Shaping an antibody against ribosomal protein L7/L12

Let's begin with an aspartate. It sits on a strand of our target, just past a loop, with a phenylalanine and another aspartate nearby and a helix bearing lysine and arginine off to one side. The target is the C-terminal domain of ribosomal protein L7/L12 from Tistrella, and our binder is an antibody Fv. Every structure and binding outcome here is computed by a prediction model, not measured.

Here is the target: MPMIPHHDATTRGLICPTCGWSVVSTALPAVLTDDRPWRLFAAGFPTTDRDRLKALAEVRGSNLVEAAKLVRAMGTGPDTLVFEGRASELVQRMARLRAAGITVATDPGFPHDTPAALAAARRVRVAL

And here is the starting antibody: VH: DVQLQESGPSLVKPSQTLSLTCSVTGDSLYNGPWSWIRKFPGNRLEYMGFVQYRGSKYYNPSLKSRISITRDTSKNQYYLDLNSVTTEDTATYYCANLAKGYWGQGTLVTVSA VL: DIVLTQSPATLSVTPGNSVSLSCRASQSISDELHWYQQKSHESPRLLIKYATELESGIPSRFSGSGSGTDFTLSINSVETEDFGMYFCQQSDSEPYTFGGGTKLEIK

Computed backbone of the complex, before any changes:
Amino acid sequence: MPMIPHHDATTRGLICPTCGWSVVSTALPAVLTDDRPWRLFAAGFPTTDRDRLKALAEVRGSNLVEAAKLVRAMGTGPDTLVFEGRASELVQRMARLRAAGITVATDPGFPHDTPAALAAARRVRVAL
Amino acid sequence: DVQLQESGPSLVKPSQTLSLTCSVTGDSLYNGPWSWIRKFPGNRLEYMGFVQYRGSKYYNPSLKSRISITRDTSKNQYYLDLNSVTTEDTATYYCANLAKGYWGQGTLVTVSA
Amino acid sequence: DIVLTQSPATLSVTPGNSVSLSCRASQSISDELHWYQQKSHESPRLLIKYATELESGIPSRFSGSGSGTDFTLSINSVETEDFGMYFCQQSDSEPYTFGGGTKLEIK
């Protein structure tokens, strides 16, 4: 069910118009409204590192064989594009790669690289 | 459609610097790596090097200190500079993205007095 | 550097017949071998990647096989637009290297 914006004199929020569930806030977190195509770059790692390979495959939406092919072409710096998308998508993928120990970067710098932005992105995705 | 287009002089004198531009349309430089490759008379191909969107580079050791590959992300262009050229540098020069299978049309550069 | 040796240097064929082109590497390159076609006055075109994977948009009459050091490009029922140069290229080790090419020409 899609959430839509709503507000009254003192509050702003999201509401599901069919079921009546709502999230009320004075403002939406910026990570949820930033729809620019942000870019995530990653550094290579040994293809024998199955945990990192699984993380990369998940972020890219690929199988392990295709992820391994990409990793063989990666350099030691975070120079290879691995994901492009809106801010709420990128913050989650960045967290997934970091949790696996993969060095990452954004270019330009990603303004939503905060625990609060990650938590906000996770909550809205689950609720919807 | 993605298009790579080489541009620059077709004639360069020995000891000068050969400078070429690759203009990329239909894709962005962040989808690297972006390479230069040349084909000598007689159909021998040589991989020269690449540049990545974030600025990292690789150069073929055979070209060593003579080669520089740079990019301008705002123009969606990348460049080749080859210093101290000789007649043995006469070749058709291609820009390419080998991972994507993109190639430019090629530009013949002749090194002659 | 890894040397790629292509044979034969020239292959003459009547359209409709099938042909095979050989590429041999000086050391194992696993599946890191790619095939290109280059027609007169055109840029190279990727046909096969990783020894066996047909590139999107390439006719199914093209196929690749091999691994390690010995690789083959096969063209089933050659068509007139297939005549030109064919190159193999390895991506196992930098610098990447190319074979000397096989010219496919009309008999």

I mark antibody residues HC for heavy chain or LC for light chain, and unmarked residues belong to the target. Numbering runs sequentially along each chain.

At the outset, the second heavy-chain binding loop, CDR-H2, gathers around that aspartate, Asp79, and extends to Phe41 and Asp107. CDR-H1 lies against Arg39 and Leu81, while the light chain meets Lys69 and Arg72 on the helix.

Our first mutant is HC N31M+HC R54V. HC Asn31 only grazes Leu81. HC Arg54 rests on Phe41, hydrogen-bonds to the Pro78 backbone and forms salt bridges with Asp79 and Asp107. Predicted binding deteriorates sharply versus the starting design, and no reliable pose emerges. Valine has neither the charge nor the reach for those aspartates, which is a plausible cause, though we cannot separate it from the methionine.

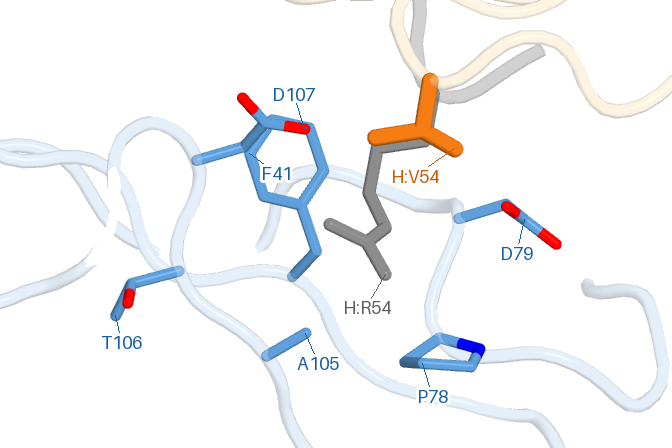
HC R54V laid onto the earlier pose near Phe41, Pro78, Asp79 and Asp107, with the old side chain gray, the new one orange and target residues blue. Only one of the repeated predictions is pictured each time, with dashes for its possible hydrogen bonds; the text follows the consensus of the predictions, so the two can differ.

From the starting design again, take HC Q52R+LC D31K. HC Gln52 lies against Asp79, and LC Asp31, in CDR-L1, forms a salt bridge with Arg72. Once the pair is introduced, the modelled interaction strengthens, making this the best design so far. HC Arg52 stays against Asp79 and adds hydrogen bonds to Thr80 and the Ala73 backbone. LC Lys31 finds no lasting partner, and HC Ser56 loses its hydrogen bond to Asp79. The longer arginine may outweigh those losses, but neither change is tested alone. We carry both forward.

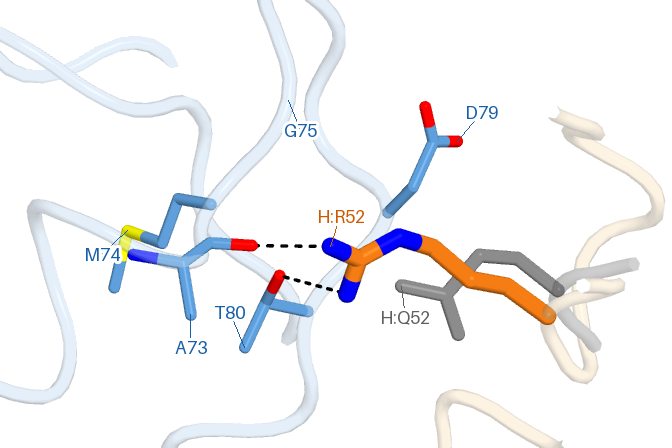
HC Q52R beside Ala73, Asp79 and Thr80.

Now consider HC Y30R+HC R52V. HC Tyr30, in CDR-H1, touches Arg39 and Leu81 and hydrogen-bonds to Glu84, while HC Arg52 has the contacts I just described. This mutant is predicted to bind far more loosely than the best design so far, and it cannot be placed with confidence. Valine cannot make arginine's side-chain hydrogen bonds, and a positive charge near Arg39 may be repelled. Either could be responsible.

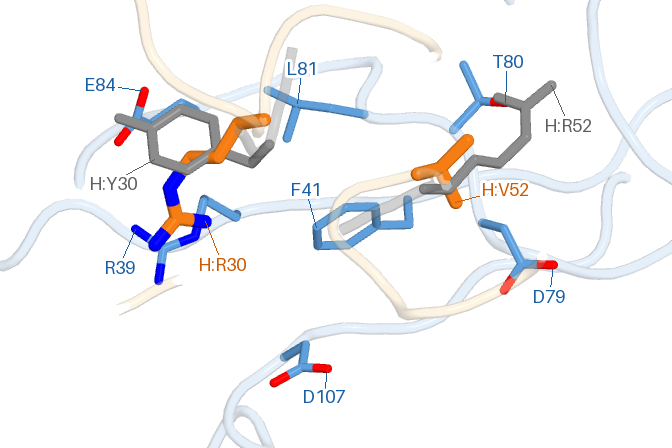
HC Y30R+HC R52V laid onto the earlier pose, with Arg39, Asp79, Thr80, Leu81 and Glu84.

What about HC S56R? The serine, in CDR-H2, now just brushes Asp79. This mutant is expected to lose much of its affinity, and its new contacts are uncertain. A nearby acid does not guarantee a salt bridge, and arginine may simply be too large beside the target's loop.

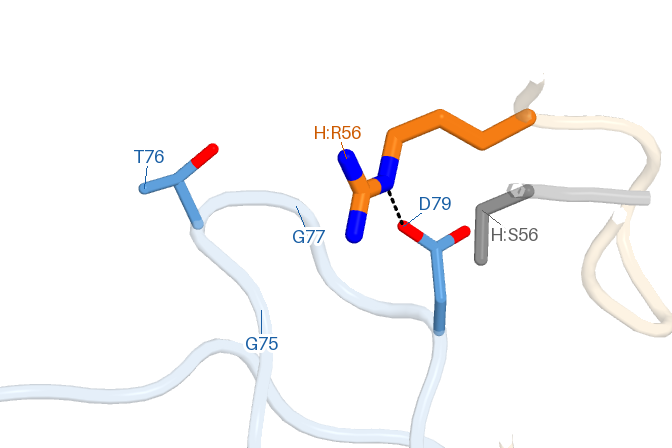
HC S56R beside Gly75, Thr76, Gly77 and Asp79.

Next comes HC Y30F, which removes the hydroxyl from the tyrosine that touches Arg39, Leu81 and Glu84. With phenylalanine present, the predicted hold on the target stays about the same, and we keep tyrosine. The new ring still leans on Arg39, although the Leu81 and Glu84 contacts go. I infer that the ring matters more than the hydrogen bond to Glu84.

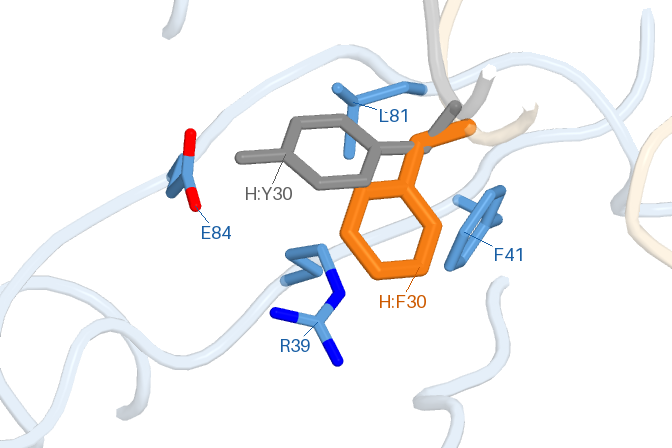
HC Y30F among Arg39, Phe41, Leu81 and Glu84.

HC S56F puts that same ring in place of the serine at the edge of Asp79. For this mutant, computed affinity declines steeply. There is no dependable pose to inspect, but phenylalanine shares arginine's bulk without its charge, which suggests that room is limited.

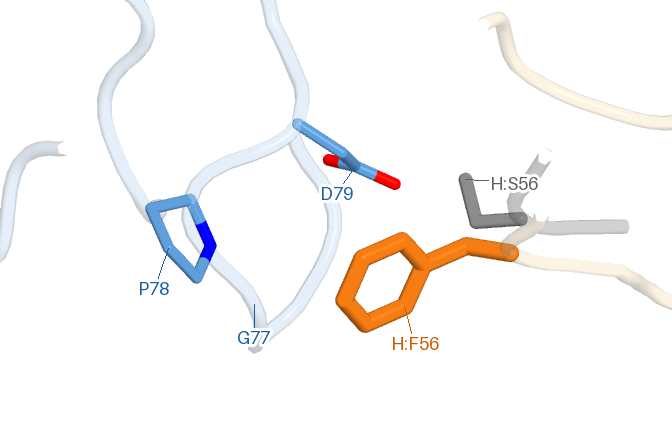
HC S56F next to Gly77, Pro78 and Asp79.

With HC Y30D, a short acid replaces the tyrosine lying on Arg39, Leu81 and Glu84. Predicted binding deteriorates badly versus the best design so far, with no convincing arrangement of the complex. You might imagine aspartate pairing with Arg39, but it gives up the ring's broad surface and may also repel Glu84.

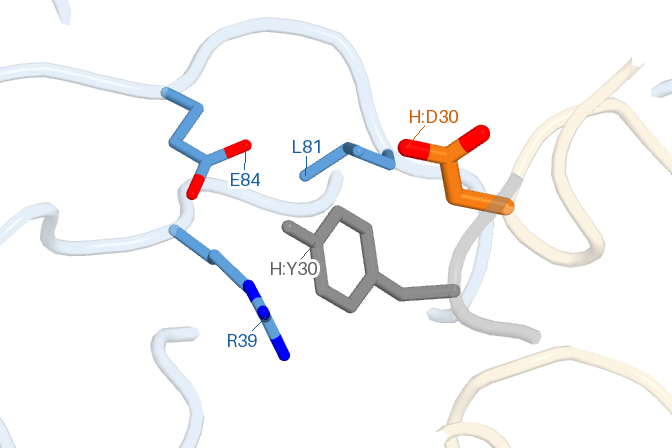
HC Y30D with Arg39, Leu81 and Glu84.

HC Y30R+HC S56T changes both the tyrosine on Arg39 and the serine that skims Asp79. Once these are introduced, the modelled interaction weakens greatly, leaving no trustworthy contacts to read. Losing the ring could be enough to explain it, so we learn little about threonine itself.

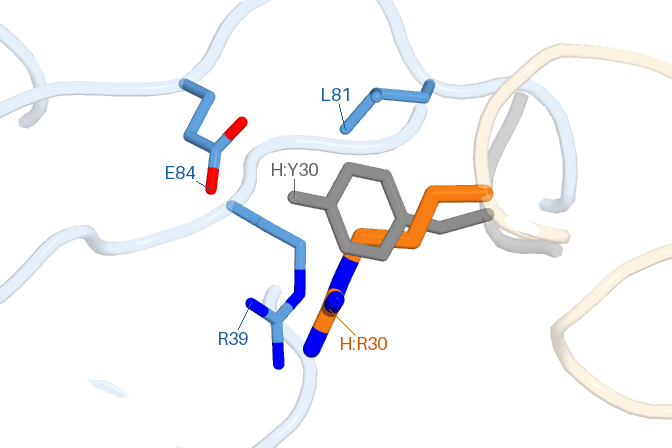
HC Y30R laid onto the earlier pose beside Arg39, Leu81 and Glu84.

Now take HC R54N by itself. The arginine touches Phe41, bonds to the Pro78 backbone and bridges Asp79 and Asp107. On this change, the prediction is much looser binding, with no settled pose. Asparagine can form hydrogen bonds, but it is short and neutral, so this position probably needs length, positive charge or both.

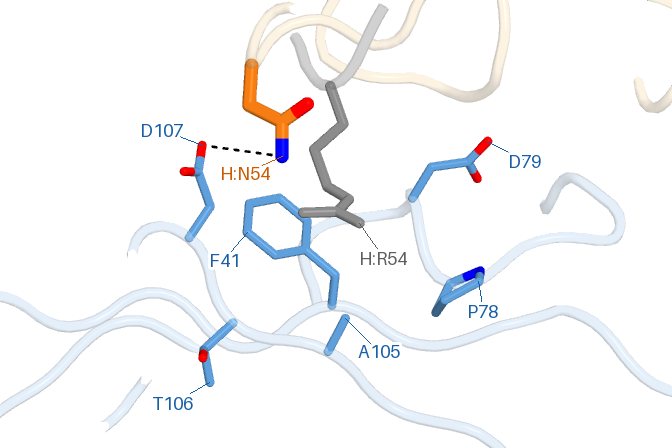
HC R54N among Phe41, Pro78, Asp79 and Asp107.

HC Y30R+LC E32Q involves both chains. HC Tyr30 covers Arg39 and Leu81, and LC Glu32, in CDR-L1, forms a salt bridge with Arg72. The mutant is expected to lose a great deal of affinity, and its placement is unresolved. Glutamine would remove the charge pairing with Arg72, but every mutant containing HC Y30R has fared poorly, so the light-chain contribution is unknown.

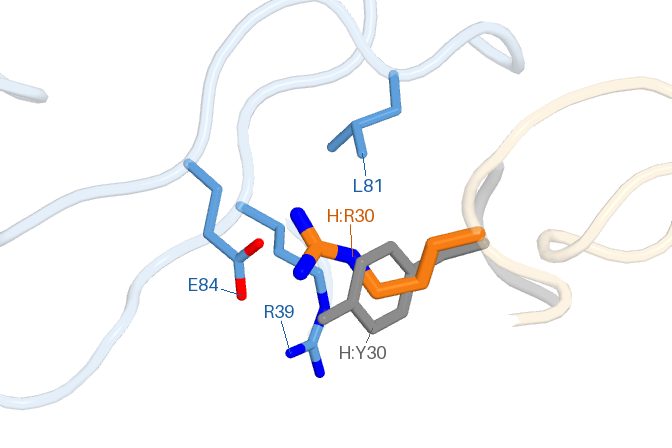
HC Y30R superimposed on the earlier pose, with Arg39, Leu81 and Glu84.

In HC Y53Q+LC E53D, we change a CDR-H2 tyrosine that rests on Phe41, and a CDR-L2 glutamate that pairs with Lys69 while sitting near the like-charged Glu66. With both changes present, the predicted hold loosens markedly, and no clear binding geometry remains. Glutamine gives up ring-to-ring packing, and the shorter aspartate may struggle to reach Lys69. We cannot tell which matters more.

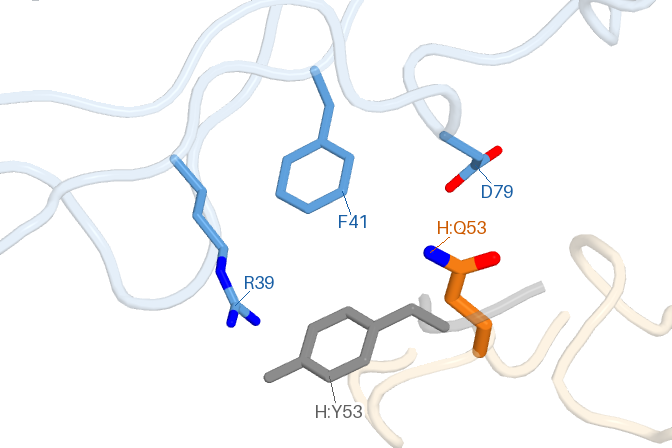
HC Y53Q near Arg39, Phe41 and Asp79.

Let's turn to HC P33K, in CDR-H1, where the proline makes no consistent contact with the target. For this mutant, computed affinity improves greatly, and it becomes the best design so far. HC Lys33 lies against Ala73 and hydrogen-bonds to its backbone, while HC Asn31 settles onto Leu81. Ala73 ends the helix, where exposed carbonyl oxygens generally suit a positive hydrogen-bond donor. Removing proline may also let the antibody's loop adjust. We carry the lysine forward.

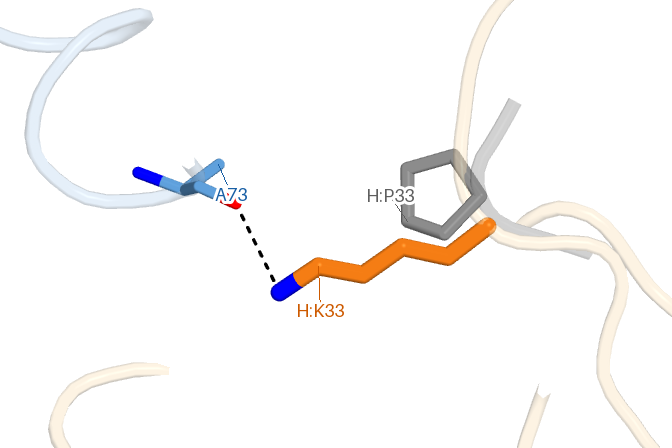
HC P33K beside Ala73.

On that background comes HC S56D, at a serine now resting against Asp79. Predicted binding deteriorates severely versus the best design so far. The new aspartate still touches Asp79, putting like charges together, and HC Lys33 loses its packing against Ala73. Repulsion is the likely problem, at a spot that already seems intolerant of larger side chains.

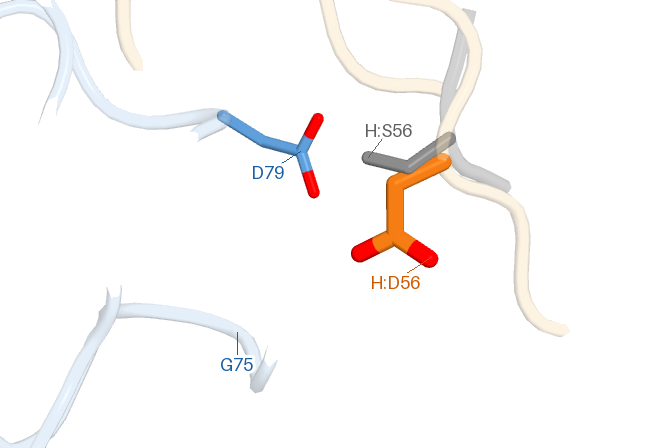
HC S56D near Gly75 and Asp79.

HC R54N now returns with HC Lys33 in place, the arginine still engaging Phe41, Pro78, Asp79 and Asp107. Once asparagine is introduced, the modelled interaction weakens drastically, again without a credible pose. The added contact at Ala73 apparently cannot replace what this arginine supplies.

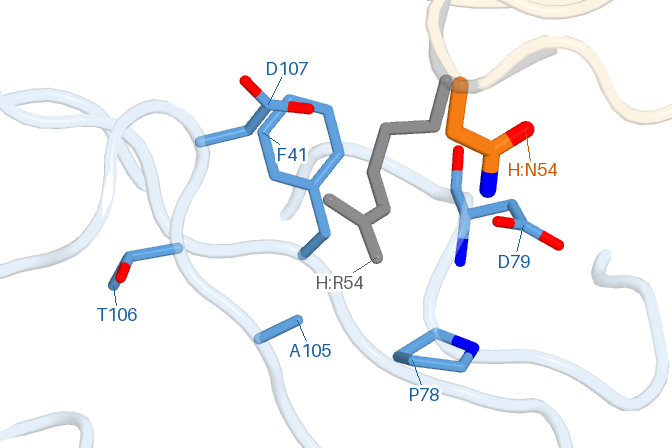
HC R54N laid onto the earlier pose among Phe41, Pro78, Asp79 and Asp107.

The best design overall is therefore HC P33K+HC Q52R+LC D31K. It is predicted to bind far better than the starting antibody, with a confidently modelled interface.

Here is its sequence: VH: DVQLQESGPSLVKPSQTLSLTCSVTGDSLYNGKWSWIRKFPGNRLEYMGFVRYRGSKYYNPSLKSRISITRDTSKNQYYLDLNSVTTEDTATYYCANLAKGYWGQGTLVTVSA VL: DIVLTQSPATLSVTPGNSVSLSCRASQSISKELHWYQQKSHESPRLLIKYATELESGIPSRFSGSGSGTDFTLSINSVETEDFGMYFCQQSDSEPYTFGGGTKLEIK

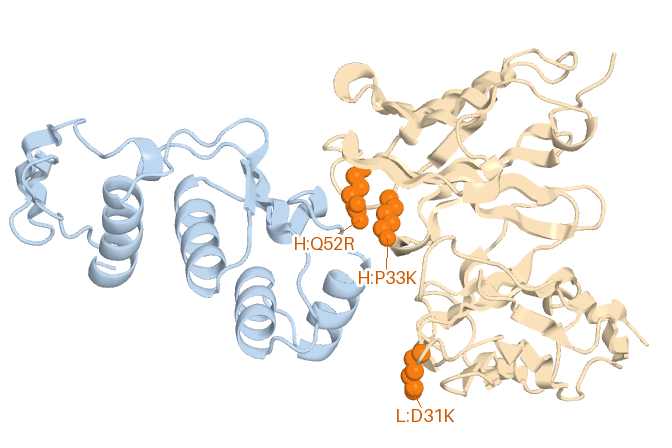
The whole final complex, with the target pale blue, the antibody pale orange and the side chains changed by HC P33K+HC Q52R+LC D31K as orange spheres.

So what does this target want? The predictions favor arginine at HC 54, lying on Phe41 and bridging Asp79 and Asp107. They favor long, positive hydrogen-bond donors at the Ala73 backbone: lysine at HC 33 and, less certainly, arginine at HC 52. They favor an aromatic ring at HC 30 against Arg39, either tyrosine or phenylalanine, and a small, neutral serine at HC 56. Tyrosine at HC 53 on Phe41, and glutamates at LC 32 and LC 53 facing Arg72 and Lys69, look worth keeping, although that evidence comes only from paired changes. On these predictions, avoid a short, neutral residue at HC 54, a charge in place of the ring at HC 30, and anything bulky or acidic at HC 56, right beside Asp79.